Tuning an antibody against a BON domain protein

The starting design is an antibody Fv, a pair of heavy and light variable domains, set against a helix of a BON domain-containing protein from Mycoplana dimorpha. The heavy chain also reaches the neighbouring strands, and the light chain a nearby loop. Every structure and outcome here is computed, and none comes from a binding measurement.

Target: MNADMSPDRGVDHLGLVESVRCALAMSPDIELAGIEVEAQGNDIVLRGTCRSALGAATARRIAEEIAGPEHVHTVIIIARDDDR

Starting design: VH: EVQLQQSGPELVQPGASVKISCKTSGYDFTKYLIHWVKQSHGKSLEWIGGILPGYDAASYKQSFKDKATLTVDKSSSTAYMELNSLTSEDSAVYYCATELFPYWGQGTLVTVSA VL: DILLTQSPAILSVSPGERVSFSCRASQSVNRWLHWFQQRINGSPRLLIEYATNLASGIPSRFSGSGSGTDFTLTINSVESEDIADYYCQQENSDTVTFGSGTKLEIK

Backbone model:
Amino acid sequence: MNADMSPDRGVDHLGLVESVRCALAMSPDIELAGIEVEAQGNDIVLRGTCRSALGAATARRIAEEIAGPEHVHTVIIIARDDDR
Amino acid sequence: EVQLQQSGPELVQPGASVKISCKTSGYDFTKYLIHWVKQSHGKSLEWIGGILPGYDAASYKQSFKDKATLTVDKSSSTAYMELNSLTSEDSAVYYCATELFPYWGQGTLVTVSA
Amino acid sequence: DILLTQSPAILSVSPGERVSFSCRASQSVNRWLHWFQQRINGSPRLLIEYATNLASGIPSRFSGSGSGTDFTLTINSVESEDIADYYCQQENSDTVTFGSGTKLEIK
């Protein structure tokens, strides 16, 4: 019976994603808990909106500490005070 | 390896402006924050703000929002801080530093004399 | 805003003694608390990141502990080159804050 038993048993990307989600949720800044975390191949993608450059950098740094700097990509919009 | 080289000391009159440079090398300038920090003589470190060069976006401590302007020149990997309307209370050493603060510039002394 | 209160302002110890520096945050910063050394005429130097992680190149006599609001930096056997000011620091998405500092003197 060779029905789908887990032919996708590579690296546990769900574990990495969940670890990053947990780390963002544990941030002192609740804004970071709203950032979406996705697996993309061996990489992590962060998506969302931050109110500041400091927030965007913080989210990236949290993910990099878990997944490694070369495995983190960000698609974050920074809503600056000049709000364009 | 990673280096932050700041512009030299400034002696300026009250009411003037000054622009301090922080030339970086040895890392991806566009990806990481550059912070600016003030240290008055004999006092603690005070964060002014930080800038993400890839987004061209800055965050400021509220008390410095009208005092400091942070900019970057990505082609030269150089960050700048302009301080306006200088008073004697702005006399300090000013540092640039990378994200998480593992690397610091050597400091730039600004002296505002009447 | 988060306030970082360091105590005492001055520590005076003999070479080889164990010393501890205290930092208290006005609200929880989880483990996002970092420690810096600044020698006279020098730029600040990162010692400990994320409360407990020894920064690259820092001697193992330095250690950090704590989480939430109460944090400690420890030097288990003080050496003469440890004469410096010590600062705690936190960062969140709004601001970066440094503590008032503790000066270490060697008798």

Residues are numbered sequentially along each chain, not by an antibody scheme. Heavy L33, W47 and L52 and light V96 cover a nonpolar patch on the target helix, made of A53, L54 and A57. Farther along, the target's R60 and R61 pair with heavy E99, and R61 also with light E91. Heavy Y55 lies against the target's I76 and I78 and hydrogen bonds to its T74, while light W32 rests on its P28, T58 and I62. Each mutant is compared with the parent, meaning the best design so far.

What does light D94N do in CDR-L3?

Prediction: It is neutral for binding. The aspartate forms a salt bridge with target R51 but also sits near the like-charged target D29. Asparagine has neither interaction and only grazes target L54, so a lost attraction and a relieved repulsion may cancel. Contacts also lapse between heavy K65 and target D81, and between light W32 and target S27. The parent stays.

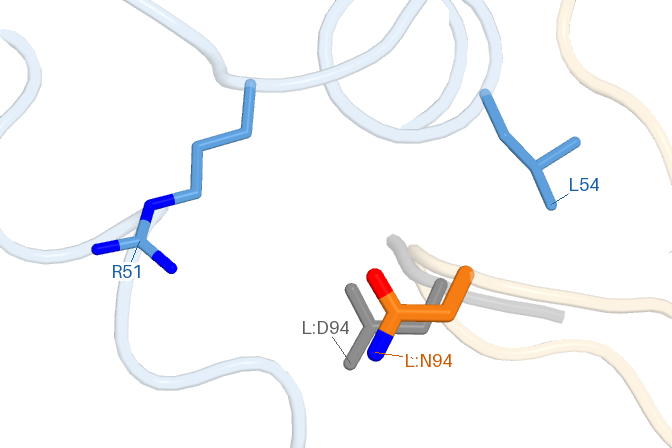
Light D94N with target R51 and L54, showing the old side chain in gray, the new one in orange and the target's residues in blue. Here and below, any dashes link polar atoms that lie close in one sampled model; the text goes by what most predictions agree on, which may be fewer bonds.

How does heavy K31R fare in CDR-H1?

Prediction: This mutation is predicted to boost binding. The lysine leans on target R60, forms a salt bridge with target E64 and hydrogen bonds to the backbone of target P69. Arginine keeps all of this, reaches the backbone of target V72 as well, and bonds to R60 through its own backbone.

Its broad guanidinium group can donate hydrogen bonds in several directions, which plausibly outweighs having a positive charge close to R60. The gain comes even though heavy K65, light W32 and light V96 lose touch with target D81, S27 and L54, respectively. K31R is carried forward.

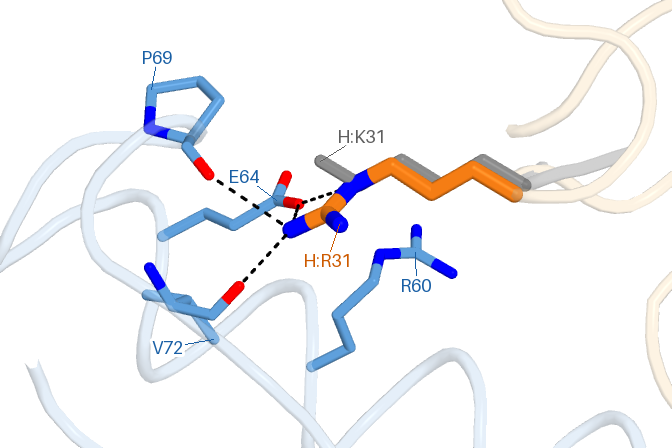
Heavy K31R with target R60, E64, P69 and V72.

What about heavy L52K in CDR-H2?

Prediction: Binding is predicted to diminish sharply. The leucine sits against target A53 and A57, whose methyl groups offer a charge nothing to pair with. The mutant cannot be placed reliably on the target, so its contacts are unknown, but the cost of burying lysine's charge on this patch is a likely cause. Leucine stays.

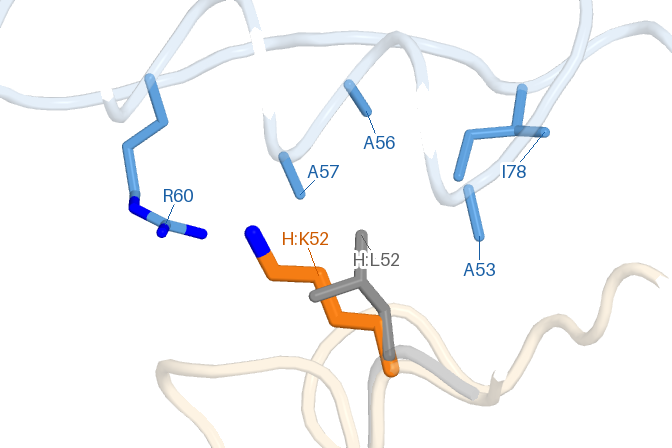
Heavy L52K laid onto the parent's pose, with target A53, A56, A57, R60 and I78.

What happens with heavy S59D, in the same loop?

Prediction: Predicted affinity is higher. The serine touches target L54 and hydrogen bonds to the backbone of target A53 and L54. Aspartate preserves those bonds, settles against target S52 and A53, and adds a salt bridge to target R80. Next door, the backbone of heavy A58 also bonds to R80.

The first turn of a helix has exposed backbone NH groups that welcome a negative charge, so aspartate may be capping the helix while also engaging the arginine. S59D joins K31R in the parent.

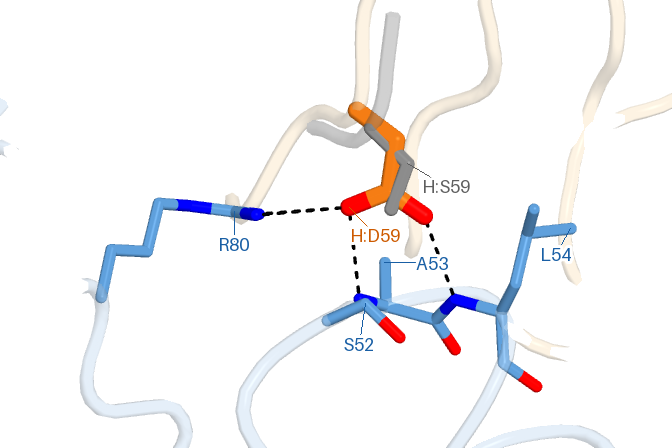
Heavy S59D with target S52, A53, L54 and R80.

Does light N92G change anything in CDR-L3?

Prediction: Predicted affinity hardly moves. Asparagine and glycine both merely brush target L54, so there seems little to lose by removing the side chain. Light Y50 gains a hydrogen bond to target R61, while light S93 loses one to target D29. The mutation is not kept.

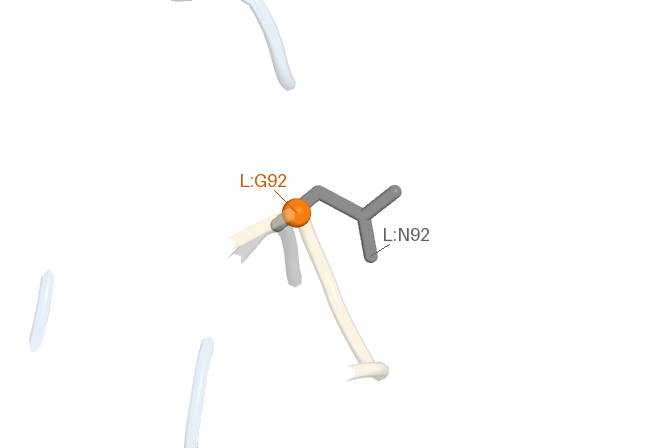
Light N92G, with no target residue close enough to be drawn.

How does light D94N behave in the parent carrying heavy K31R/S59D?

Prediction: It is again neutral. In this parent the aspartate only skims target L54, as does the asparagine, so the charge has no steady partner. A new hydrogen bond from the backbone of light S93 to target D29 brings no evident benefit. Aspartate remains.

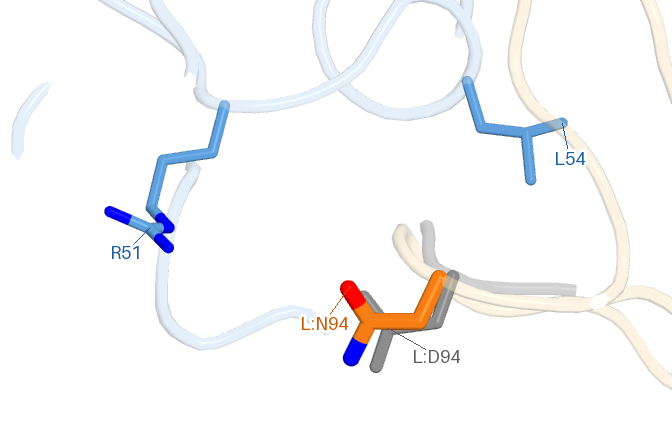
Light D94N with target R51 and L54.

And light T95S, one position along?

Prediction: Binding is predicted to stay about the same. Both residues make only glancing contact with target L54, suggesting that threonine's extra methyl does little at the interface. The backbone bond from light S93 to target D29 appears here too. The parent is unchanged.

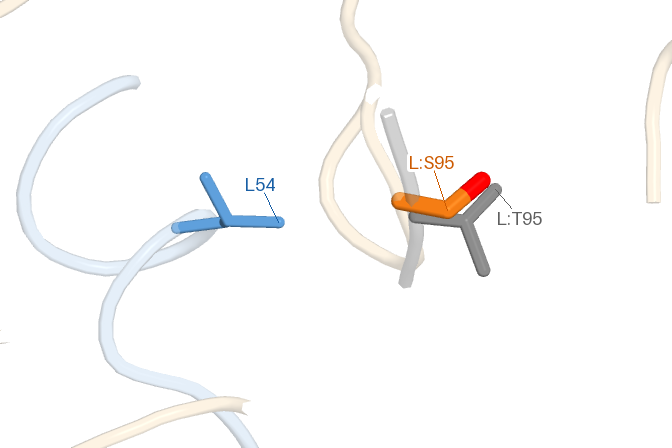
Light T95S with target L54.

What is the effect of light S93T?

Prediction: The swap is predicted to be neutral. Serine lies against target D29 and hydrogen bonds to it, while its backbone bonds to target S52. Threonine does the same and also touches target L32 and G55. There is apparently room for the methyl but little reward for it, and serine is retained.

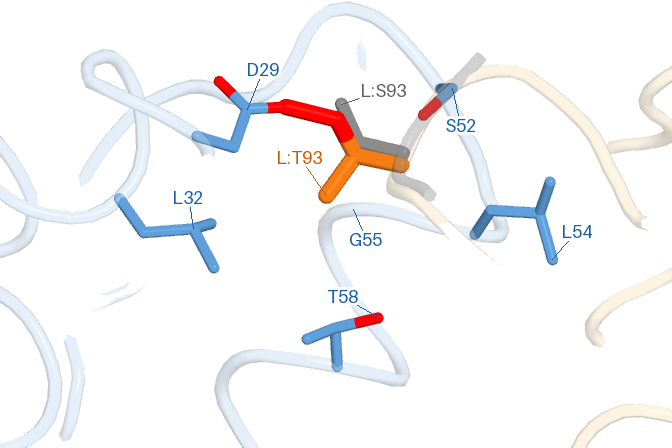
Light S93T with target D29, L32, S52, L54, G55 and T58.

Where does heavy D59E leave the design?

Prediction: Predicted affinity is level with the parent's. Like aspartate, the longer glutamate pairs with target R80 and bonds to the backbone of target A53. It trades the hydrogen bond to target L54 for packing against that residue, while heavy L33 slips off A53 and light E91 off L54. Either acid seems able to serve here, and aspartate stays.

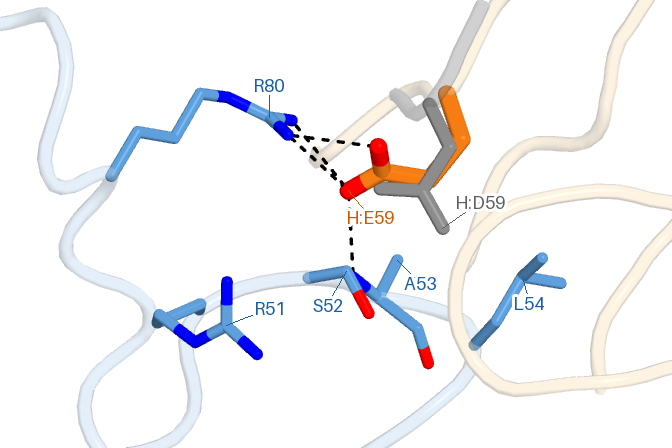
Heavy D59E with target R51, S52, A53, L54 and R80.

What does heavy D59W do at the same position?

Prediction: It is strongly deleterious. Tryptophan rests against target S52 and L54, but gives up aspartate's hydrogen bonds to the helix backbone and its salt bridge with target R80. New contacts from heavy Y60, K65 and A68 to target R84 do not compensate. Taken with serine and glutamate, this suggests the site needs a hydrogen bond acceptor, preferably charged, more than it needs bulk. The mutant is dropped.

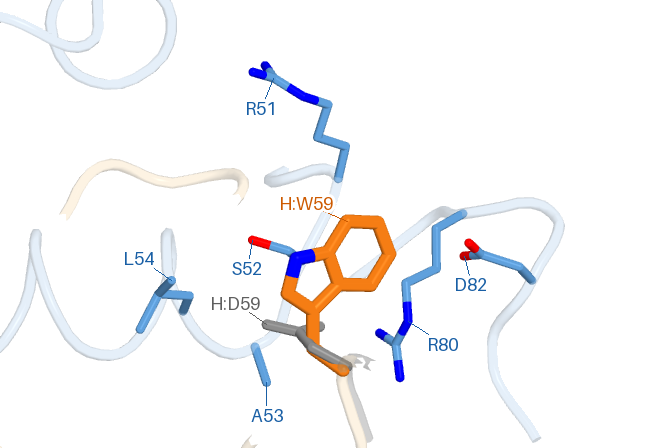
Heavy D59W with target R51, S52, A53, L54, R80 and D82.

How does heavy P102D fare in CDR-H3?

Prediction: The mutation is predicted to be beneficial. Neither proline nor aspartate makes lasting contact with the target, so the contacts do not explain the gain. An effect on loop shape or overall charge is possible but speculative. The parent now carries heavy K31R/S59D/P102D.

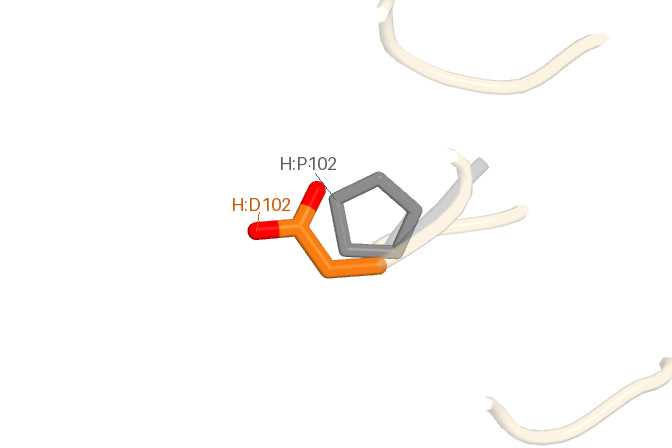
Heavy P102D, with no target residue near enough to be drawn.

What follows from heavy Y32D in CDR-H1?

Prediction: Predicted affinity is lower. In the parent, tyrosine lies against target R60 and E64 and hydrogen bonds to E64. Aspartate replaces all that with a salt bridge to R60. That arginine already has a partner in heavy E99, and another acid probably cannot repay the loss of the ring and its hydroxyl. Tyrosine stays.

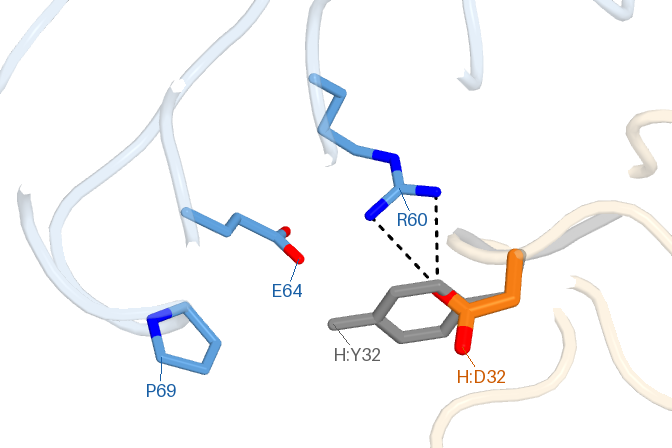
Heavy Y32D with target R60, E64 and P69.

Does light S93G make a difference?

Prediction: It leaves predicted binding essentially unchanged. Glycine loses serine's contacts with target D29 and keeps only the backbone bond to target S52. The bond to D29 therefore seems to be worth little, perhaps because water can stand in for it. The parent stands.

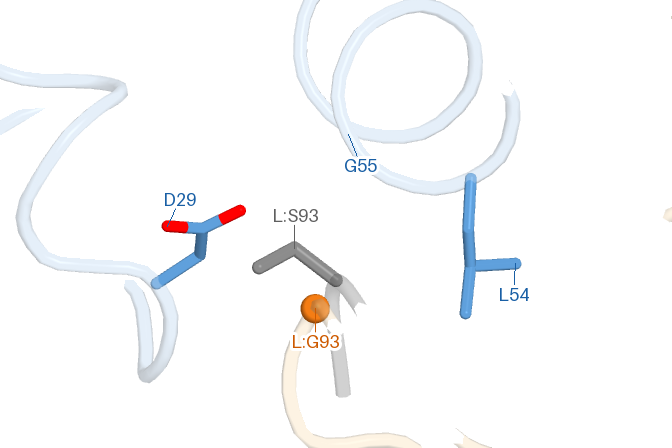
Light S93G with target D29, L54 and G55.

And light S93V?

Prediction: This is also neutral. Valine makes only faint contact with target D29 and L54, without serine's bond to D29 or the backbone bond to target S52. With threonine and glycine performing similarly, none of these interactions looks essential. Serine remains.

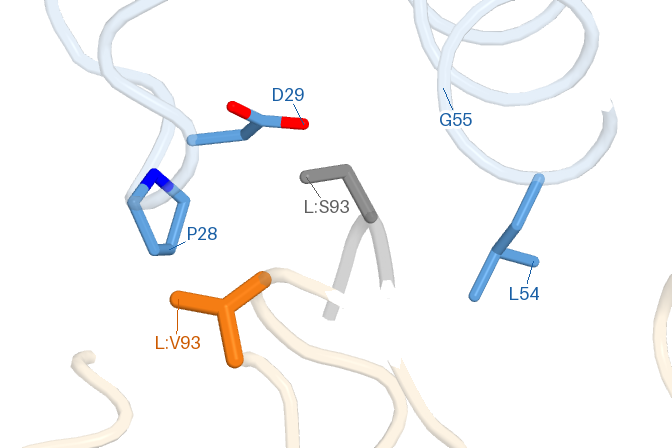
Light S93V with target P28, D29, L54 and G55.

What does heavy L100M do in CDR-H3?

Prediction: No real change in binding is predicted. Leucine and methionine both lie against target R61, whose hydrocarbon stem can plausibly accommodate either nonpolar side chain. Leucine is kept.

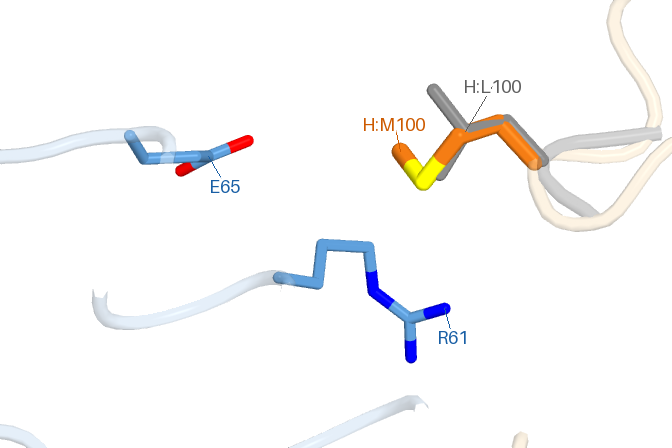
Heavy L100M with target R61 and E65.

The best design overall is heavy K31R/S59D/P102D with the original light chain. Its interface is modelled with confidence, and its predicted binding is far better than that of the starting design.

Final design: VH: EVQLQQSGPELVQPGASVKISCKTSGYDFTRYLIHWVKQSHGKSLEWIGGILPGYDAADYKQSFKDKATLTVDKSSSTAYMELNSLTSEDSAVYYCATELFDYWGQGTLVTVSA VL: DILLTQSPAILSVSPGERVSFSCRASQSVNRWLHWFQQRINGSPRLLIEYATNLASGIPSRFSGSGSGTDFTLTINSVESEDIADYYCQQENSDTVTFGSGTKLEIK

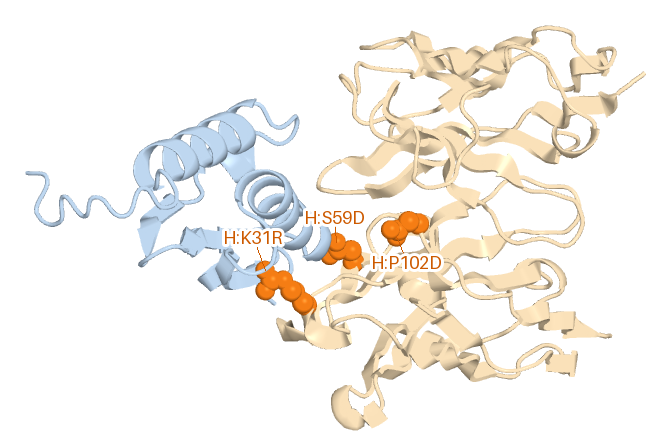
The final complex, with the target in pale blue, the binder in pale orange and the side chains that differ from the start as orange spheres.

The predictions favor a binder that matches the changing chemistry along the target helix. At its start, they favor an acid at heavy 59, aspartate or glutamate, that can reach both the helix backbone and target R80. Over target A53, L54 and A57 the design keeps nonpolar side chains, including heavy L52. Near target R60 and E64, the predictions favor arginine at heavy 31 and tyrosine at heavy 32. Leucine or methionine serves at heavy 100, and aspartate is preferred to proline at heavy 102 for reasons that remain unclear.

The salt bridges from heavy E99 and light E91, and the aromatic contacts of heavy W47, heavy Y55 and light W32, persist in the final model, though no mutant tests them. Light 92 to 95 tolerate every substitution tried without a clear gain. The changes to avoid, by these predictions, are a lysine on the nonpolar patch, a bulky ring at heavy 59, and trading the tyrosine at heavy 32 for an acid, even though that creates a salt bridge.